The binder covers a loop-rich surface of dTDP-4-dehydrorhamnose 3,5-epimerase from Alphaproteobacteria. This surface brings together the target's N-terminal segment, a short helix with the loop that follows it, several further loops and the C-terminus. The binder is a 64-residue minibinder with a short leading loop and two helices.

Target sequence: MDARAFNIAGPLELTPVRHGDARGYFTETFNLAKANAAGVAETEWVQDNQSFSAPAFTLRGLHFQLPPFAQAKIVRVLKGRIFDVAVDLRRASKTFGQWVGVELSAEKFNQLYVPRGFAHGFLTLEPDVLVAYKVSHYYSGAHDRSLSWADASLGIAWPLPEGVSPVLSAKDAAAPKLEALQDELKEAW

Starting binder sequence: QAYLSSAQREEEIEFIERQLRRVRRRRARRARKRGGKKSKEELDDEAYEAKLERQLRVLQQQQQ

All structures here are models, and every effect on binding is calculated rather than measured. Each mutant is compared with the running best, initially the starting design. Mutations always refer to the binder.

## Mutant 1: E11M, F15V

Should E11M and F15V be adopted, the target is predicted to be held far more weakly. In the first helix, E11 lies against target A9 and forms a salt bridge with K94, while F15 rests on target R90 and W189. Methionine has no charge and valine has much less reach than an aromatic ring. The mutant cannot be placed reliably on the target, and either loss could be responsible.

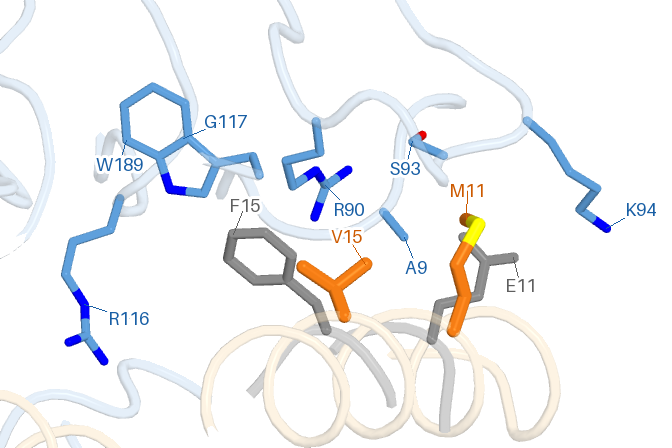
E11M and F15V near target A9, R90, K94 and W189, with old side chains in gray, new ones in orange and target residues in blue. Each close-up shows one of several predicted models, with close polar atoms joined by dashes; the text goes by what most predictions agree on, which may be fewer bonds.

## Mutant 2: Q1R, L52Y

With Q1R and L52Y, the binder is expected to bind much more loosely. Q1, in the leading loop, only grazes target A3, and L52, in the second helix, only grazes target R116. No dependable binding mode emerges for the mutant, a result these faint contacts do not explain.

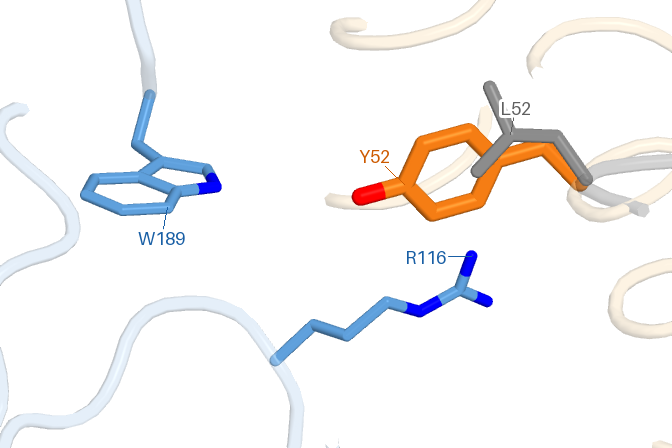
L52Y beside target R116 and W189.

## Mutant 3: K40W, D44W

The K40W and D44W substitutions sharply reduce predicted affinity. Both sit in the second helix, where K40 brushes target F69 and D44 lies against P68 and F69. Tryptophan might seem suited to this nonpolar loop, yet the mutant's placement is uncertain. There may be too little room for the added rings.

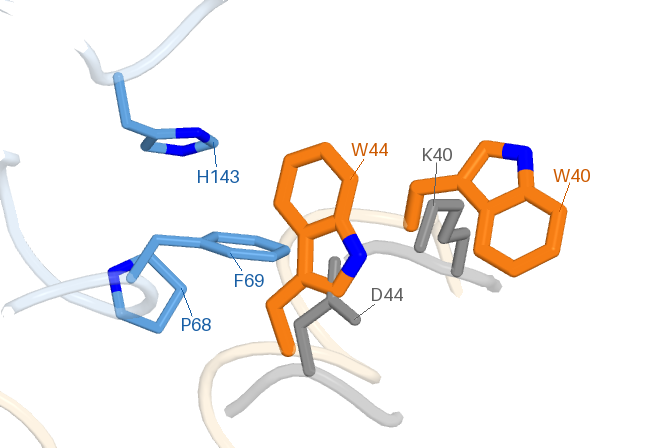
D44W and K40W with target P68, F69 and H143.

## Mutant 4: R18I, Y48I

For R18I with Y48I, modelled binding deteriorates greatly. R18 in the first helix contacts target A92, and Y48 in the second covers target P67 and P68. Flat aromatic rings stack well on proline, which a short, branched isoleucine would struggle to imitate. With no trustworthy model of the complex and two positions changed, this remains an inference.

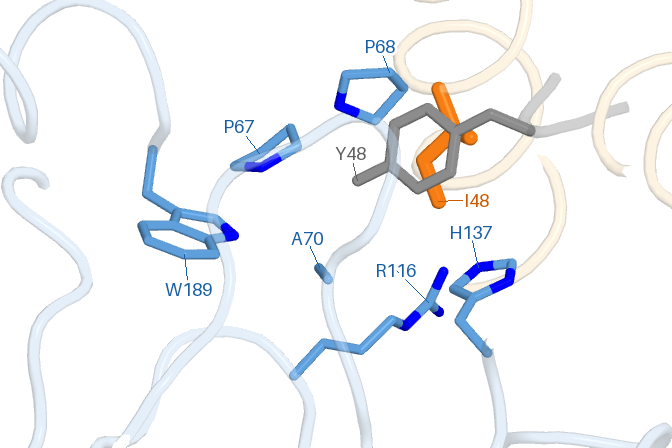
Y48I facing target P67, P68 and A70.

## Mutant 5: R18K, K40E

If R18K and K40E are adopted, the target is predicted to be held more weakly. K18 keeps the positive charge but only skims target A92, where arginine makes fuller contact. E40 loses the light touch on target F69, and binder Q55 parts from target E42. The broader tip of arginine may cover A92 better, although the charge reversal at position 40 could also contribute.

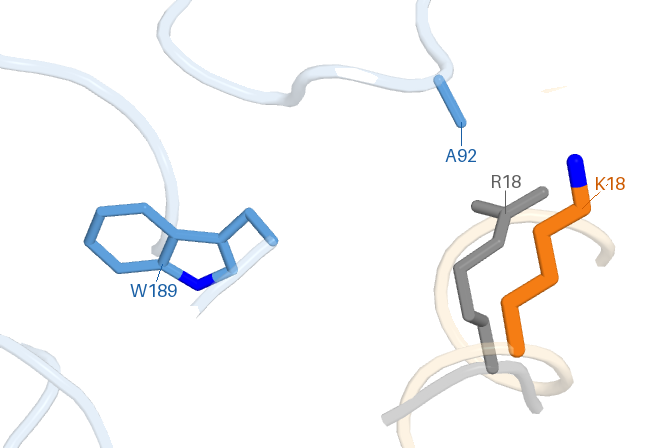
R18K near target A92 and W189.

## Mutant 6: E11I, E12K

Carrying E11I and E12K, the binder is expected to bind far more loosely. The two glutamates lie against target A9 and G10 and pair with target K94 and R90, respectively. Isoleucine cannot form the first salt bridge, and lysine would bring a like charge toward R90. The mutant finds no convincing position, plausibly because it no longer complements this basic patch.

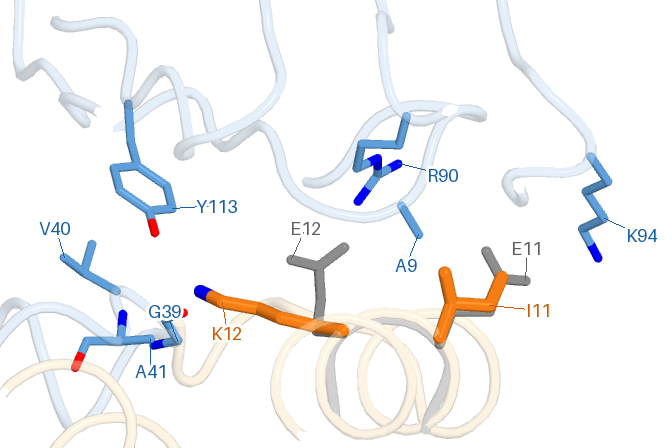
E12K and E11I, overlaid on the earlier design's pose, near target A9, R90 and K94.

## Mutant 7: Y48M, Q62E

The Y48M and Q62E substitutions greatly lower computed affinity. Methionine replaces the ring over target P67 and P68 with a flexible chain. Near the end of the second helix, Q62 donates a hydrogen bond to the backbone of target N36, which a charged glutamate cannot do. Both are plausible costs, but the complex is too uncertain to distinguish them.

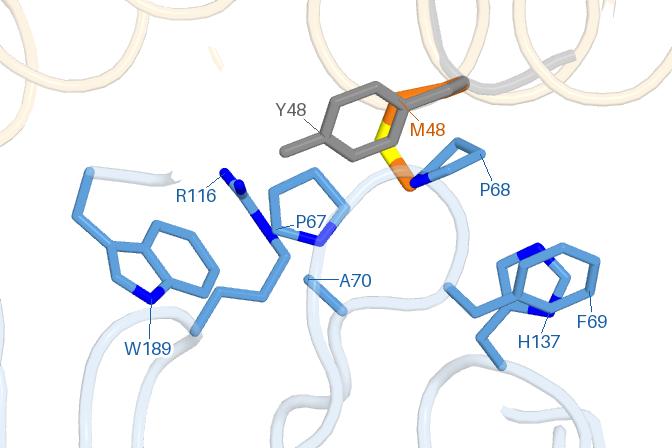
Y48M, overlaid on the earlier design's pose, near target P67, P68 and A70.

## Mutant 8: E17Q, R22K

For E17Q with R22K, modelled binding improves. Position 17 in the first helix has no lasting target contact before or after. R22 hydrogen-bonds to the backbone of target K186 and E187, and K22 keeps these bonds while also reaching the backbone of W189. A positive group suits the exposed carbonyls at a helix end, but removing the charge at position 17 may matter too. Both mutations enter the running best.

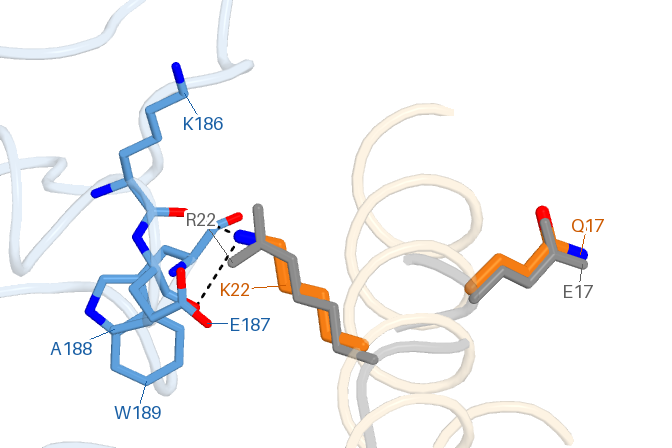
R22K and E17Q with target K186, E187, A188 and W189.

## Mutant 9: E12D, Q19R, D44N

Should E12D, Q19R and D44N be adopted, the predicted hold on the target becomes much weaker. Aspartate shortens the side chain that reaches target R90. Arginine replaces Q19, which rests on target W189 and hydrogen-bonds to the backbone of A188 and W189. Asparagine removes the charge beside target P68 and F69. The mutant cannot be positioned with confidence, and no single cause can be assigned.

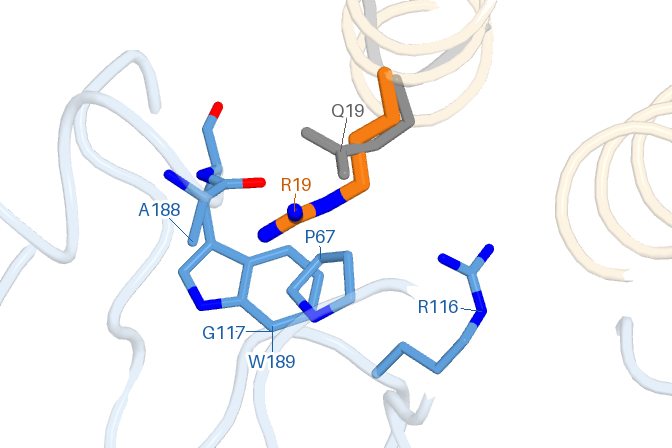
Q19R, overlaid on the earlier design's pose, near target R116, A188 and W189.

## Mutant 10: L52W, L59W

With L52W and L59W, the binder is expected to bind much more loosely. Locally, contact grows along the second helix: W52 presses on target R116, which leucine only grazes, and W59 adds target G39 to the existing A41 contact. Elsewhere, however, binder L4 leaves target L12, Q8 loses its hydrogen bond to F6, and E12 leaves G10. The bulky rings may shift the binder away from the target's N-terminal segment.

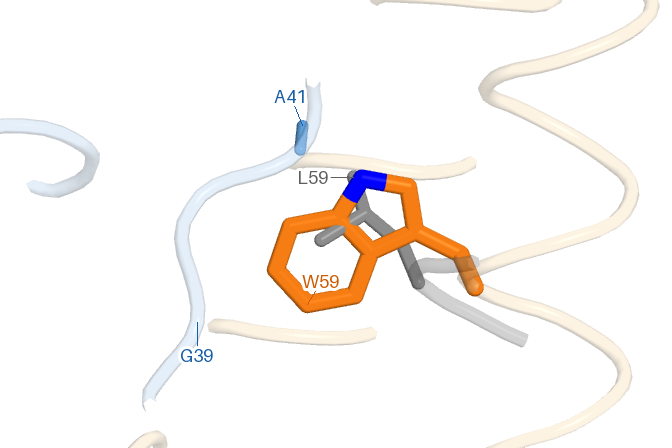
L59W against target G39 and A41.

## Mutant 11: A2S, Q55T

The A2S and Q55T substitutions enhance predicted affinity. S2 in the leading loop still only brushes target R4 and A5. T55 in the second helix keeps the contact with target A41 and the hydrogen bond to R116, but gives up E42.

Binder Q62 gains contact with target G39 and a hydrogen bond to the V40 backbone. Against this, binder Y3 leaves target A3, V58 leaves N36, and the E12 salt bridge to R90 drops out. A compact threonine may let the helix settle differently, but this mixed exchange does not clearly explain the gain. Both mutations are carried forward.

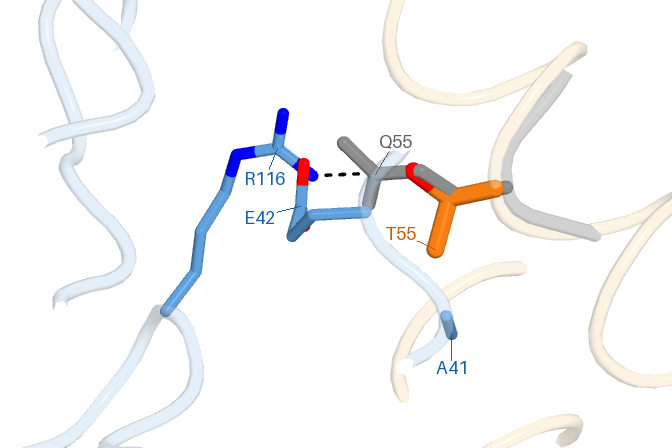
Q55T with target A41, E42 and R116.

## Mutant 12: R9P, Q19M

For R9P with Q19M, modelled binding deteriorates severely. R9 only skims target G39, but proline lacks a backbone amide hydrogen and can distort the first helix. Methionine could cover target W189, yet it cannot reproduce the hydrogen bonds from Q19 to the target backbone. Either defect could explain why no reliable complex is obtained.

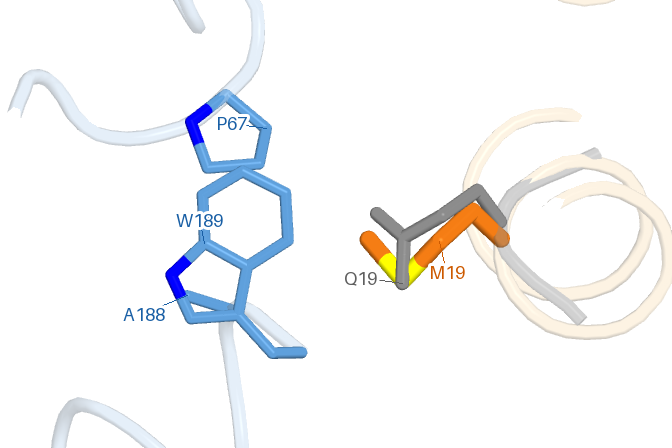
Q19M, overlaid on the earlier design's pose, near target P67, A188 and W189.

## Mutant 13: Q1K, R9I, R30A

If Q1K, R9I and R30A are adopted, the target is predicted to be held more tightly. Position 1 trades a faint contact with target R4 for one with A37. I9 loses the marginal contact with target G39, and position 30 has no persistent contact in either form.

The main change is at binder Y3, which now lies against target D2 and A3 and forms a backbone-to-backbone hydrogen bond with A38, while Q62 loses its G39 and V40 contacts. The benefit may therefore be indirect, through better seating of the leading loop. All three mutations join the running best.

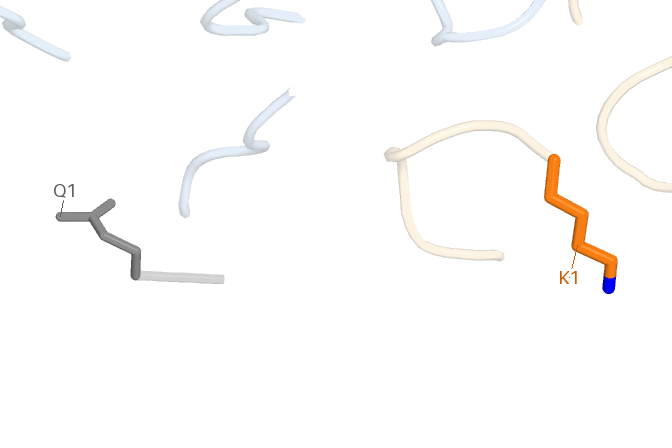
Q1K, with the old binder overlaid on the new pose and no target residue close enough to be drawn.

## Mutant 14: Q8Y, V58I

Carrying Q8Y and V58I, the binder is expected to bind far more loosely. Q8 in the first helix contacts target A9 and hydrogen-bonds to the F6 backbone. Y8 spreads over A5, A9 and G10, bonding instead to the backbone of G10 and P11. In the second helix, I58 keeps target A41 but exchanges N36 for T43. Binder Y3 loses target D2 and A38, including the backbone bond, suggesting that the new contacts come at the expense of the leading loop.

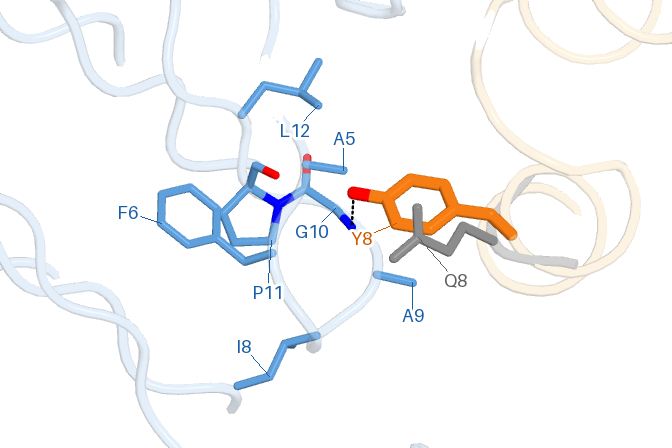
Q8Y along target A5, F6, A9, G10 and P11.

## Mutant 15: E11H, E12L, F15A

The E11H, E12L and F15A substitutions strongly reduce computed affinity. H11 and L12 remain against the target's A9–G10 stretch, but the salt bridges to K94 and R90, both present in the running best, are gone. A15 reaches none of target R90, R116 and W189, which F15 contacts. Binder Y3 and Q19 also lose hydrogen bonds to target A38 and A188, and L4 leaves G10. Nonpolar contact with this loop apparently cannot make up for the charges and the ring together.

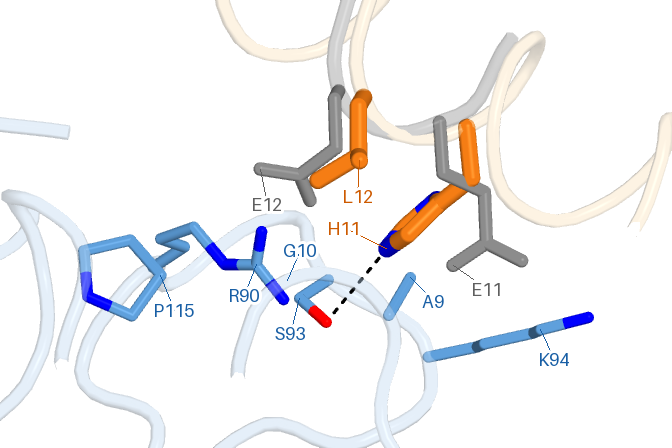
E12L and E11H near target A9, G10, R90 and K94.

## Mutant 16: K22R, R54S

For K22R with R54S, modelled binding is essentially unchanged. R22 bonds to the backbone of target K186 and E187, as K22 does in the running best. In the second helix, S54 replaces a salt bridge to target E44 with a hydrogen bond to T43. Both positions appear tolerant, perhaps because binder K51 still pairs with E44, although opposing effects could cancel. The running best is retained.

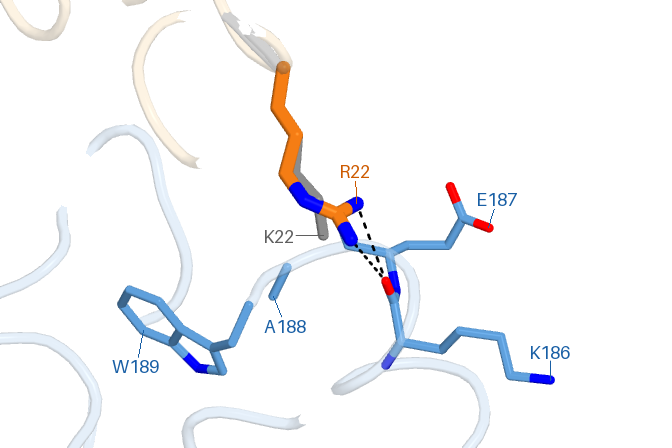
K22R beside target K186, E187, A188 and W189.

## Mutant 17: E12N, K51Q, V58A

Should E12N, K51Q and V58A be adopted, the target is predicted to be held much more weakly. Neutral amides replace E12, the partner of target R90, and K51, which pairs with target E44 and lies against H137. Alanine trims the side chain covering target N36 and A41. The mutant has no well-defined placement, consistent with weakening both helices' attachments at once.

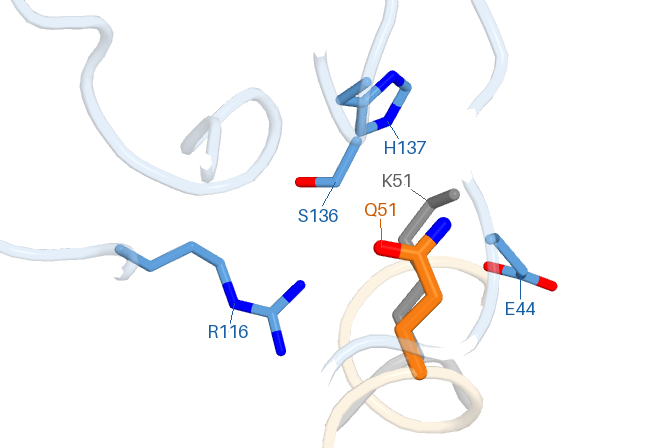
K51Q, overlaid on the earlier design's pose, near target E44, S136 and H137.

## Mutant 18: K1Q, Q8D

With K1Q and Q8D, the binder is expected to bind more loosely. Q1 loses the faint contact with target A37. D8 still touches target A9 but, being shorter and lacking a side-chain donor, forms no hydrogen bond to F6. As in mutant 14, binder Y3 loses target D2 and A38. Q8 may help hold the leading loop in place, though reverting position 1 could also be responsible.

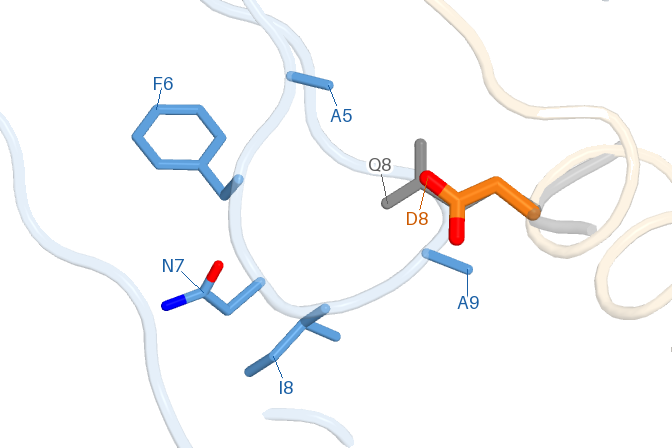
Q8D beside target A5, F6, N7, I8 and A9.

## The best design and what the target favors

The best design overall is mutant 13, which carries Q1K, A2S, R9I, E17Q, R22K, R30A and Q55T. It is predicted to bind far better than the starting design, and its interface is modelled with confidence.

Final binder sequence: KSYLSSAQIEEEIEFIQRQLRKVRRRRARAARKRGGKKSKEELDDEAYEAKLERTLRVLQQQQQ

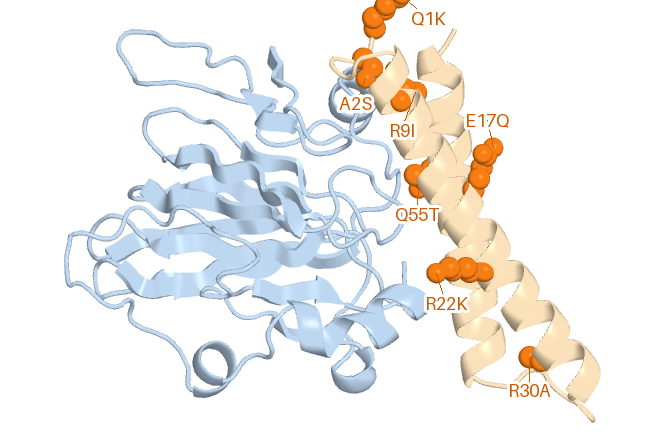
The final complex, with the target in pale blue, the binder in pale orange and side chains that differ from the start as orange spheres.

Because every mutant combines mutations, preferences at single positions are inferences. In the leading loop and first helix, the predictions favor Y3 seated against target D2, A3 and A38, and a glutamine at position 8 bonding to the F6 backbone. They favor glutamates at 11 and 12 for target K94 and R90, an aromatic ring at 15 against R90, R116 and W189, and arginine at 18 over A92. The target's C-terminal backbone is best served by hydrogen-bond donors: glutamine at 19, and lysine or arginine at 22.

In the second helix, the predictions favor D44 and an aromatic residue at 48 against the target's P67–A70 loop, and a positive charge at 51 for target E44. Modest side chains suit the area around target A41, with threonine at 55, valine at 58 and leucine at 59, while Q62 bonds to the N36 backbone. Position 54 appears more permissive.

The predictions disfavor removing the acidic pair, replacing the aromatic residues at 15 and 48, putting proline in the first helix, and crowding the second helix with tryptophans. Extra local contact is also disfavored when it costs the binder its grip on the target's N-terminal segment.